Fitting a minibinder to a bacterial CheW-like domain

The site posed a problem of mixed chemistry. A target helix carried nonpolar side chains among charged ones, while nearby strands offered backbone hydrogen bonds between arginines and glutamates. A binder had to cover the greasy patches without stranding the polar groups. All structures and changes in binding described here were predicted, and none was measured.

The target, a bacterial CheW-like domain-containing protein, had this sequence: MVEKKQDIDEIRRVLEDMRQEYWESLEEVEGAAEESREFLIFRLGKERFGIAAEAVREVVRMPARLVPVPRVAAHIRGVFNLRGQILAVTDLGCLLGLSASAIGSTVRLVVVEAAGLNTALLAEKVEGLRRIASADIEPLTAGLGDFPREDAEGQVVETSGLVVLLNLERIFTHPDFVVNEKID

The 91-residue starting binder was: GRIRASLDEYRNRNGRLVFSLRFQAAPAPGEEDDPEAAANRPMVQVVVEPYGSGEFTVRVRRFNADEDEEARRELEEAAERAVERLAALRQ

The two are predicted to dock like this:
Amino acid sequence: MVEKKQDIDEIRRVLEDMRQEYWESLEEVEGAAEESREFLIFRLGKERFGIAAEAVREVVRMPARLVPVPRVAAHIRGVFNLRGQILAVTDLGCLLGLSASAIGSTVRLVVVEAAGLNTALLAEKVEGLRRIASADIEPLTAGLGDFPREDAEGQVVETSGLVVLLNLERIFTHPDFVVNEKID
Amino acid sequence: GRIRASLDEYRNRNGRLVFSLRFQAAPAPGEEDDPEAAANRPMVQVVVEPYGSGEFTVRVRRFNADEDEEARRELEEAAERAVERLAALRQ
């Protein structure tokens, strides 16, 4: 779909005006020079992962206590209330065949929507949003325990180590994935 | 100021243009260069994706906004103002 330049320029002007009404950013706005993808980067143990920012709705602190739910899949750590919505907490590390995630002070819940499902992913630490040029995304070459290669969109090699970019749409449609939608 | 704003622009995997307007709490003194503090700082992102003539989607994402009620209110108000101004373009 081709957008008219005038329409895009109007949107850009409004957003730039809004930016300038607040504390002026030191970063300059650059035009869209190359195809990029935005990912939320987080850790599960020593492993670093990314999920498409399009799936992310919000990142919140781990509540003091999750409400246990009997007879649910092992990857469901419990439920919590987010402003009136009951959400299951999914231990993605458990689901991917990694070690069970530890609970600590850096733990965050990443609220996501993908494949028509809503859940909160348990992240041991969230590093933040990162824009990654599509040209920097490589095919996955390293195994990660029992992690299926088709459940990844690729990888990015960084100075601090490898980041595996997950495909939540594929993961959430996996036959073994269960989110308890009857909890609300 | 207490709230900082930044604007980013890129194309996603479908080739569509994406605008990302971020409102973020300013660093506390001594936190300016701390990546851990930055990752935990409250932020609200307004994402705008144009499609078709004059049409666009607007989404709001929230990061750590549950940690500081006053910062949350200020960030939400800034995001609401952005959404209102964008809505005016559809009129």
């Amino acid at each position: 779909m081709v957008e008219k330049k005038q329409d895009i320029d109007e949107i850009r002007r409004v957003l730039e005006d809004m930016r300038q009404e607040y504390w002026e950013s030191l970063e300059e706005v650059e035009g869209a020079a190359e195809e990029s993808r935005e990912f939320l980067i987080f850790r599960l143990g020593k492993e670093r992962f990314g999920i498409a920012a399009e799936a992310v709705r919000e990142v919140v602190r781990m509540p003091a206590r999750l409400v246990p739910v009997p007879r649910v899949a092992a990857h469901i750590r419990g439920v919590f209330n987010l402003r009136g919505q009951i959400l299951a907490v999914t231990d993605l590390g458990c689901l991917l065949g990694l070690s069970a995630s530890a609970i600590g002070s850096t733990v965050r819940l990443v609220v996501v929507e993908a494949a028509g499902l809503n859940t909160a992913l348990l992240a041991e630490k969230v590093e933040g949003l990162r824009r990654i040029a599509s040209a920097d995304i490589e095919p996955l070459t390293a195994g990660l325990g029992d992690f299926p290669r088709e459940d990844a969109e690729g990888q990015v090699v960084e100075t601090s180590g490898l980041v595996v970019l997950l495909n939540l749409e594929r993961i959430f449609t996996h036959p073994d994935f269960v989110v308890n939608e009857k909890i609300d | 100021g207490r709230i900082r704003a930044s604007l980013d622009e890129y194309r996603n995997r479908n080739g569509r243009l994406v605008f990302s307007l971020r409102f973020q709490a300013a660093p506390a003194p001594g936190e300016e260069d701390d990546p851990e503090a930055a990752a935990n700082r409250p932020m609200v992102q307004v994402v705008v994706e144009p499609y078709g003539s004059g049409e666009f989607t607007v989404r709001v994402r929230r990061f750590n906004a549950d940690e500081d009620e006053e910062a949350r209110r200020e960030l939400e108000e800034a995001a609401e103002r952005a959404v209102e101004r964008l809505a005016a373009l559809r009129q």

Binder L7, L17, F19, F56, L86 and L89 covered the target helix around I8, I11 and L15. The binder's fourth strand paired with target R57 and V59, and its R22 and R61 formed salt bridges with target E38. Each mutant was compared with the parent sequence, meaning the best design up to that point. All replacements were in the binder.

The first mutant, Y10N with R11V, left predicted binding about unchanged. On the first strand, the tyrosine had touched target S36 and R131 and hydrogen-bonded to E38, whereas asparagine kept only the R131 contact. Position 11 lost its backbone bond to target S36. New contacts, including a salt bridge from binder R13 to target E54, may have compensated. The parent stayed.

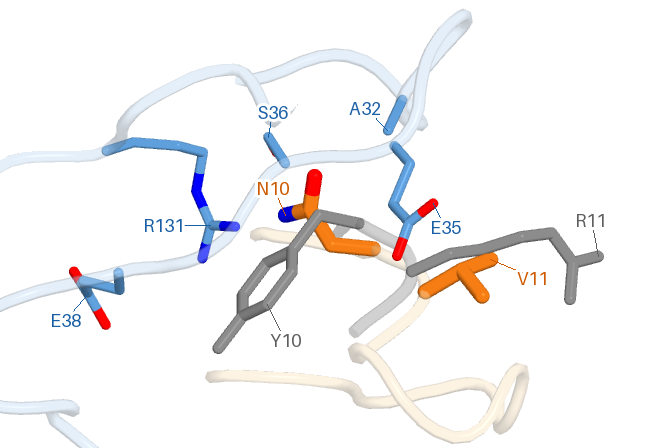
Y10N and R11V near target S36, E38 and R131, with old side chains gray, new ones orange and target residues blue. Only one of the repeated predictions is pictured each time, with dashes for its possible hydrogen bonds; the text follows the consensus of the predictions, so the two can differ.

E36K, in the first helix, ranked about level with the parent and was not kept. The glutamate had formed a salt bridge with target K125, and the lysine found no steady partner. That charge pair apparently contributed little.

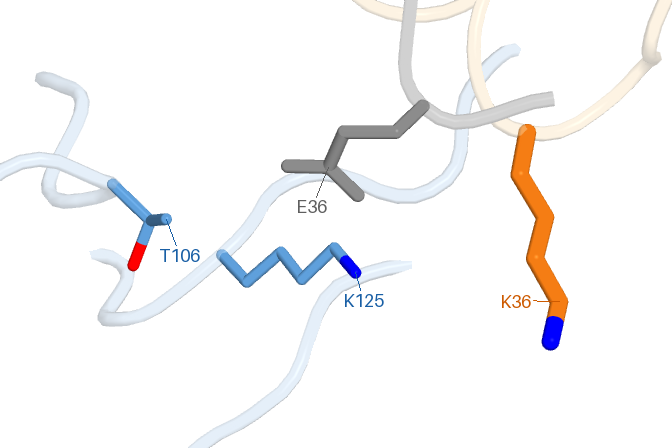
E36K near target T106 and K125.

With R22L, A65V, D66Q and R85S, predicted affinity was lower. The mutant gave up salt bridges from binder R22, D66 and R85 to target E38, R61 and E21, respectively. Q66 hydrogen-bonded to target R83 instead, and V65 only grazed target E58. Lost charge pairing was a plausible cause, though no single replacement could be blamed.

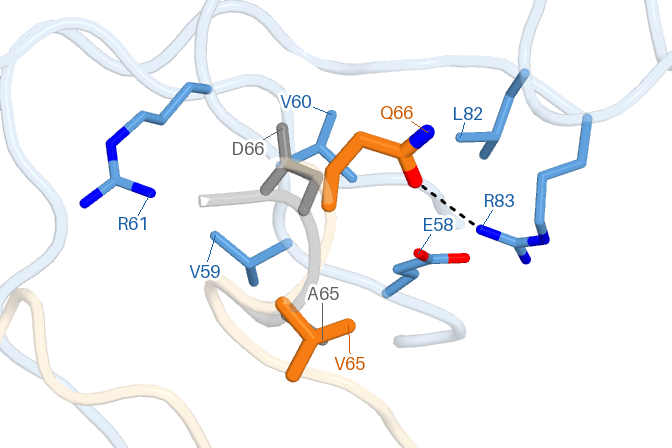
D66Q and A65V near target E58, V60, R61 and R83.

A26P ranked better and became the parent sequence. Neither residue at this loop position made steady contact with the target. Elsewhere, binder A5 gained a backbone bond to target S25 and binder L7 reached target R19, while binder N40 lost its hydrogen bond to target R108. Proline restricts the backbone, so it may have helped indirectly by steadying the loop.

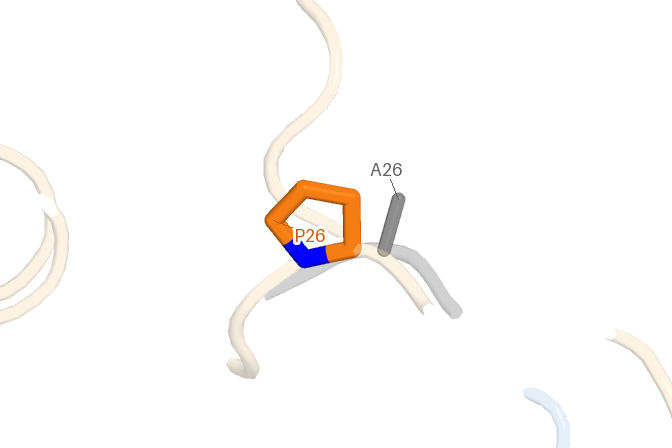
A26P, with no target residue close enough to be drawn.

A82V, in the second helix, was expected to be a much weaker binder and was dropped. Both alanine and valine lay against target M18. Binder A5 lost backbone bonds to target W23 and S25, but the local contacts did not explain so large a fall.

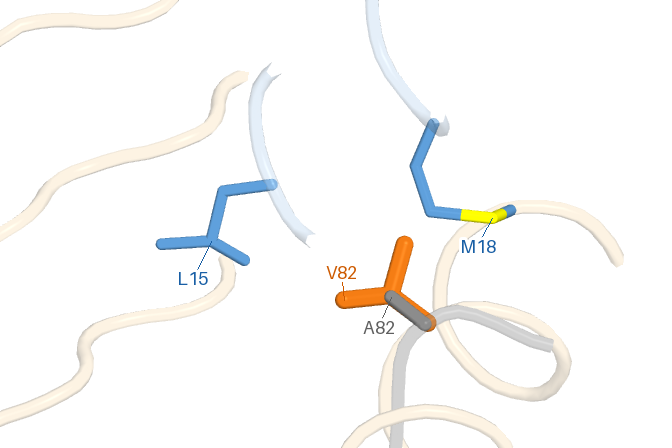
A82V beside target L15 and M18.

Predicted binding was improved by N40Q with Y51D, and both were carried forward. In the first helix, N40 had only brushed target R108. The longer glutamine hydrogen-bonded to that residue and to the backbone of target V126. Position 51, on the third strand, had no steady contact before or after. The amide's extra reach was an appealing explanation, but the replacements were not tested apart.

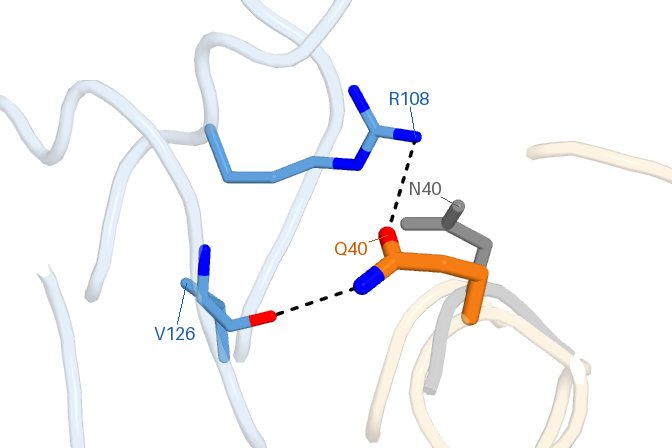
N40Q near target R108 and V126.

The mutant carrying S6Y, E9Y, R13T and R85L ranked far worse. The old residues had hydrogen-bonded to target E27, formed salt bridges with target R12 and E21, and rested against target R37. The binder now adopted a different pose, with Y9 near target N118 and V179 and L85 against target V67. Removing these polar side chains together may have undone the original placement.

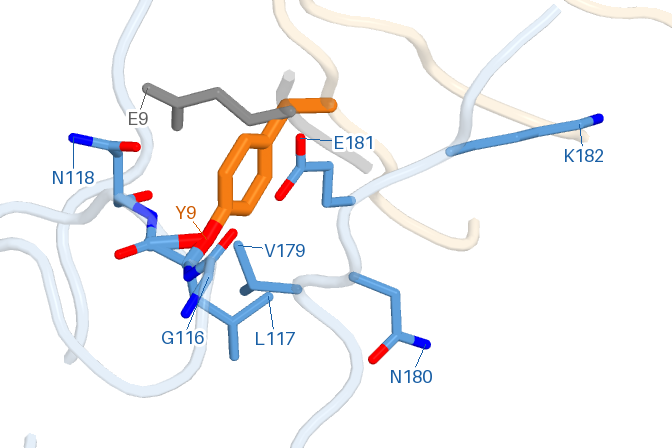
E9Y near target N118, V179, N180 and K182, with the old binder laid onto the new pose.

P50V with R90Q made no appreciable difference to predicted affinity, and the parent remained. On the third strand, proline had rested against target I8, while valine only skimmed target I8 and I11. Position 90, near the binder's end, had no steady contact in either form.

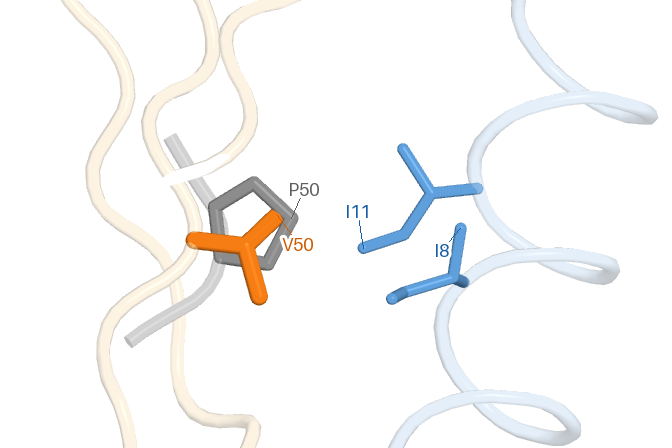
P50V near target I8 and I11.

N14R with A82V also ranked about the same and was not adopted. Loop position 14 made no steady contact, V82 again met target M18, and binder R81 gained contacts with target M18 and E21. The earlier penalty for A82V did not recur, which argued against valine simply being too large here.

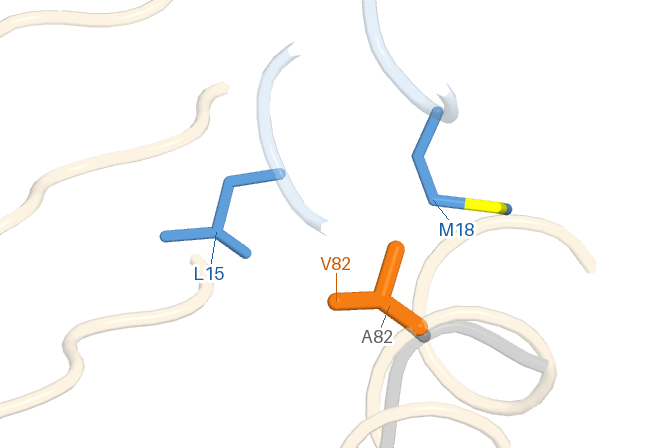
A82V next to target L15 and M18.

For I3L with R62P, predicted binding was essentially unchanged, so the parent stayed. Leucine preserved the nonpolar contact with target Y22. On the fourth strand, proline kept the backbone bond to target V59 and touched E58, but lost the bond to target R57, consistent with its lack of a backbone NH. The arginine side chain seemed dispensable in this pairing.

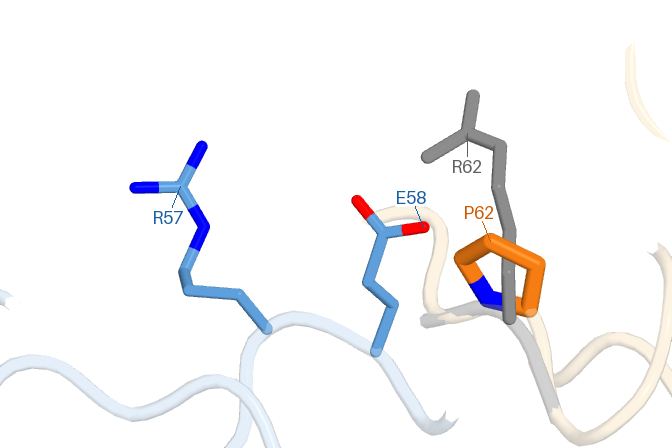
R62P beside target R57 and E58.

Combining R2M, V44L, P50V and A82V gave higher predicted affinity, and all four entered the parent sequence. Near the binder's N terminus, methionine settled against target W23, where arginine had made no steady contact. L44 stayed off the interface, and V50 and V82 maintained contact with target I8 and M18. Neither valine had improved the ranking in earlier mutants. A flexible nonpolar side chain against tryptophan was therefore a reasonable source of the gain, but L44 or the combination could equally have mattered.

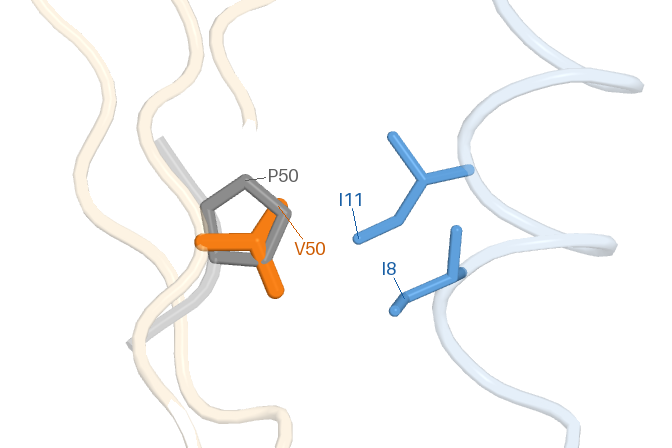
P50V beside target I8 and I11.

L7A, A39R, F56L and R62H together were expected to give a weaker binder. Alanine lost the leucine's contacts with target L15 and E16, and L56 scarcely reached target I11, which phenylalanine had covered. H62 kept the backbone bond to target V59 but not R57. R39 added a hydrogen bond to the backbone of target E127, yet thinner nonpolar cover of the helix probably outweighed it.

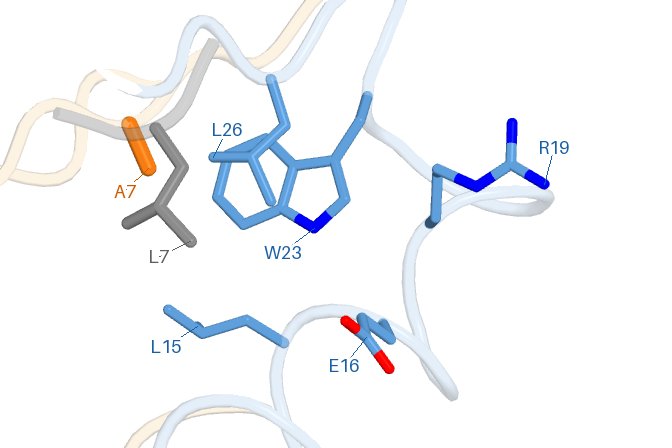
L7A near target L15, E16 and R19.

Predicted binding was reduced with A5S, Q45R, V60P and N64H, although several local contacts looked favorable. S5 hydrogen-bonded to the backbone of target R19, R45 turned a hydrogen bond with target E38 into a salt bridge, and H64 added contact with target R108. However, binder Y10 and R11 lost their hold on target S36. P60 remained marginal to the interface, but proline may have strained the fourth strand. The cause was unresolved.

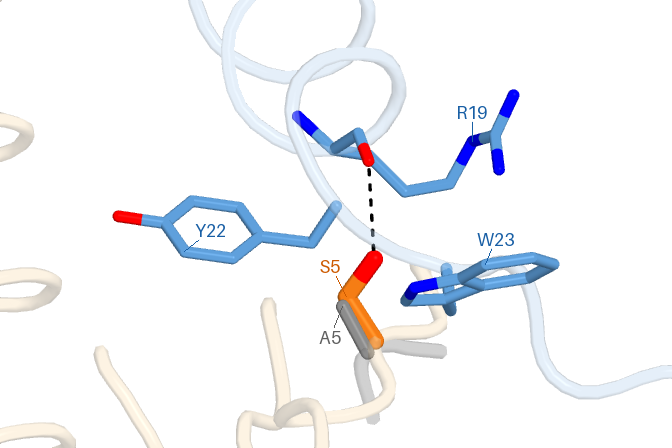
A5S near target R19, Y22 and W23.

M2R, F56W, R61Y and E67D produced a far lower predicted affinity. R2 and W56 still touched target W23 and I11. On the fourth strand, Y61 lost the arginine's salt bridge to target E38 and its bond to the A53 backbone, meeting target E54, V56 and R57 instead. The shorter D67 formed a salt bridge with target R61 in place of R108. Disruption of this charged network was a likely contributor.

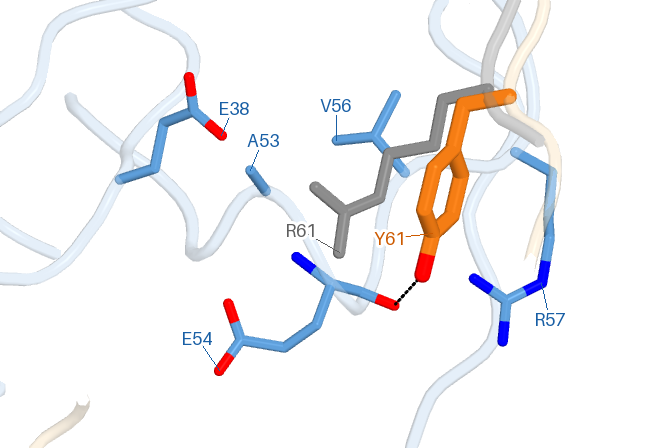
R61Y near target E38, A53, E54, V56 and R57.

N64I alone ranked far worse. In the loop after the fourth strand, isoleucine retained the backbone bond to target V59 and added side-chain contact with target V59 and R108. Nearby, binder D66 lost its bond to the backbone of target R61, and binder E67 lost its salt bridge to target R108. Asparagine accepts turn geometries that disfavor branched residues, so it may have been positioning those acids.

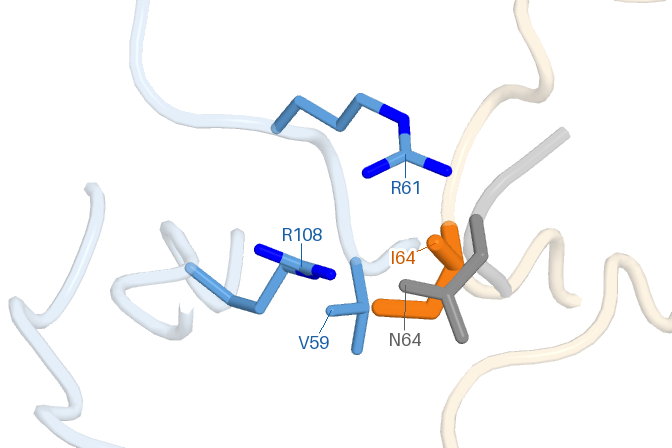
N64I near target V59, R61 and R108.

R4Y, A5W, E9Y and L89R reduced predicted binding and shifted the pose. Y4 and W5 made no steady contact, whereas A5 had fitted against target R19 and Y22. Y9 exchanged the salt bridge to target R12 for contacts with target V29 and A33. R89 abandoned the leucine's patch on target E10, I11 and V14. Bulk at a close fit and charge at a largely nonpolar patch were both plausible liabilities.

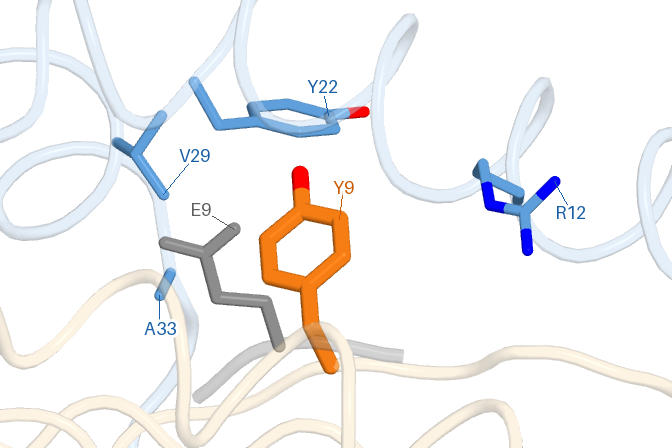
E9Y near target R12, V29 and A33.

The best design carried R2M, A26P, N40Q, V44L, P50V, Y51D and A82V. It ranked far better than the start and had a confidently predicted interface. Its sequence was: GMIRASLDEYRNRNGRLVFSLRFQAPPAPGEEDDPEAAAQRPMLQVVVEVDGSGEFTVRVRRFNADEDEEARRELEEAAERVVERLAALRQ

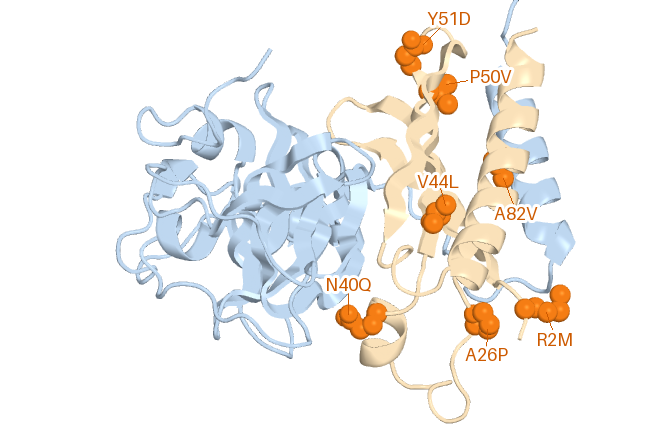
The final complex, with the target pale blue, the binder pale orange and side chains that differ from the start as orange spheres.

The predictions favored broad nonpolar cover of the target helix. Binder L7, F19, F56, L86 and L89 supplied it around target I11 and L15, with a small residue at position 5 and M2 beside target W23. Along the target strands, the favored design combined backbone pairing to V59 with nonpolar contact from binder F63. Binder arginines 22 and 61 faced target E38, binder E9, D66 and E67 faced target R12, R61 and R108, and binder Q40 reached the backbone of target V126. Proline was favored at binder position 26, away from the interface.

The clearest thing to avoid was isoleucine in place of binder N64, and histidine there also appeared in a lower-ranked mutant. Shrinking the nonpolar anchors, removing the charge pairs around target E38 and R61, and placing tyrosine at binder position 9 all accompanied weaker predicted binding, though only in combined replacements. Binder position 36 tolerated charge reversal, while the effect of valine at 82 appeared to depend on the surrounding sequence.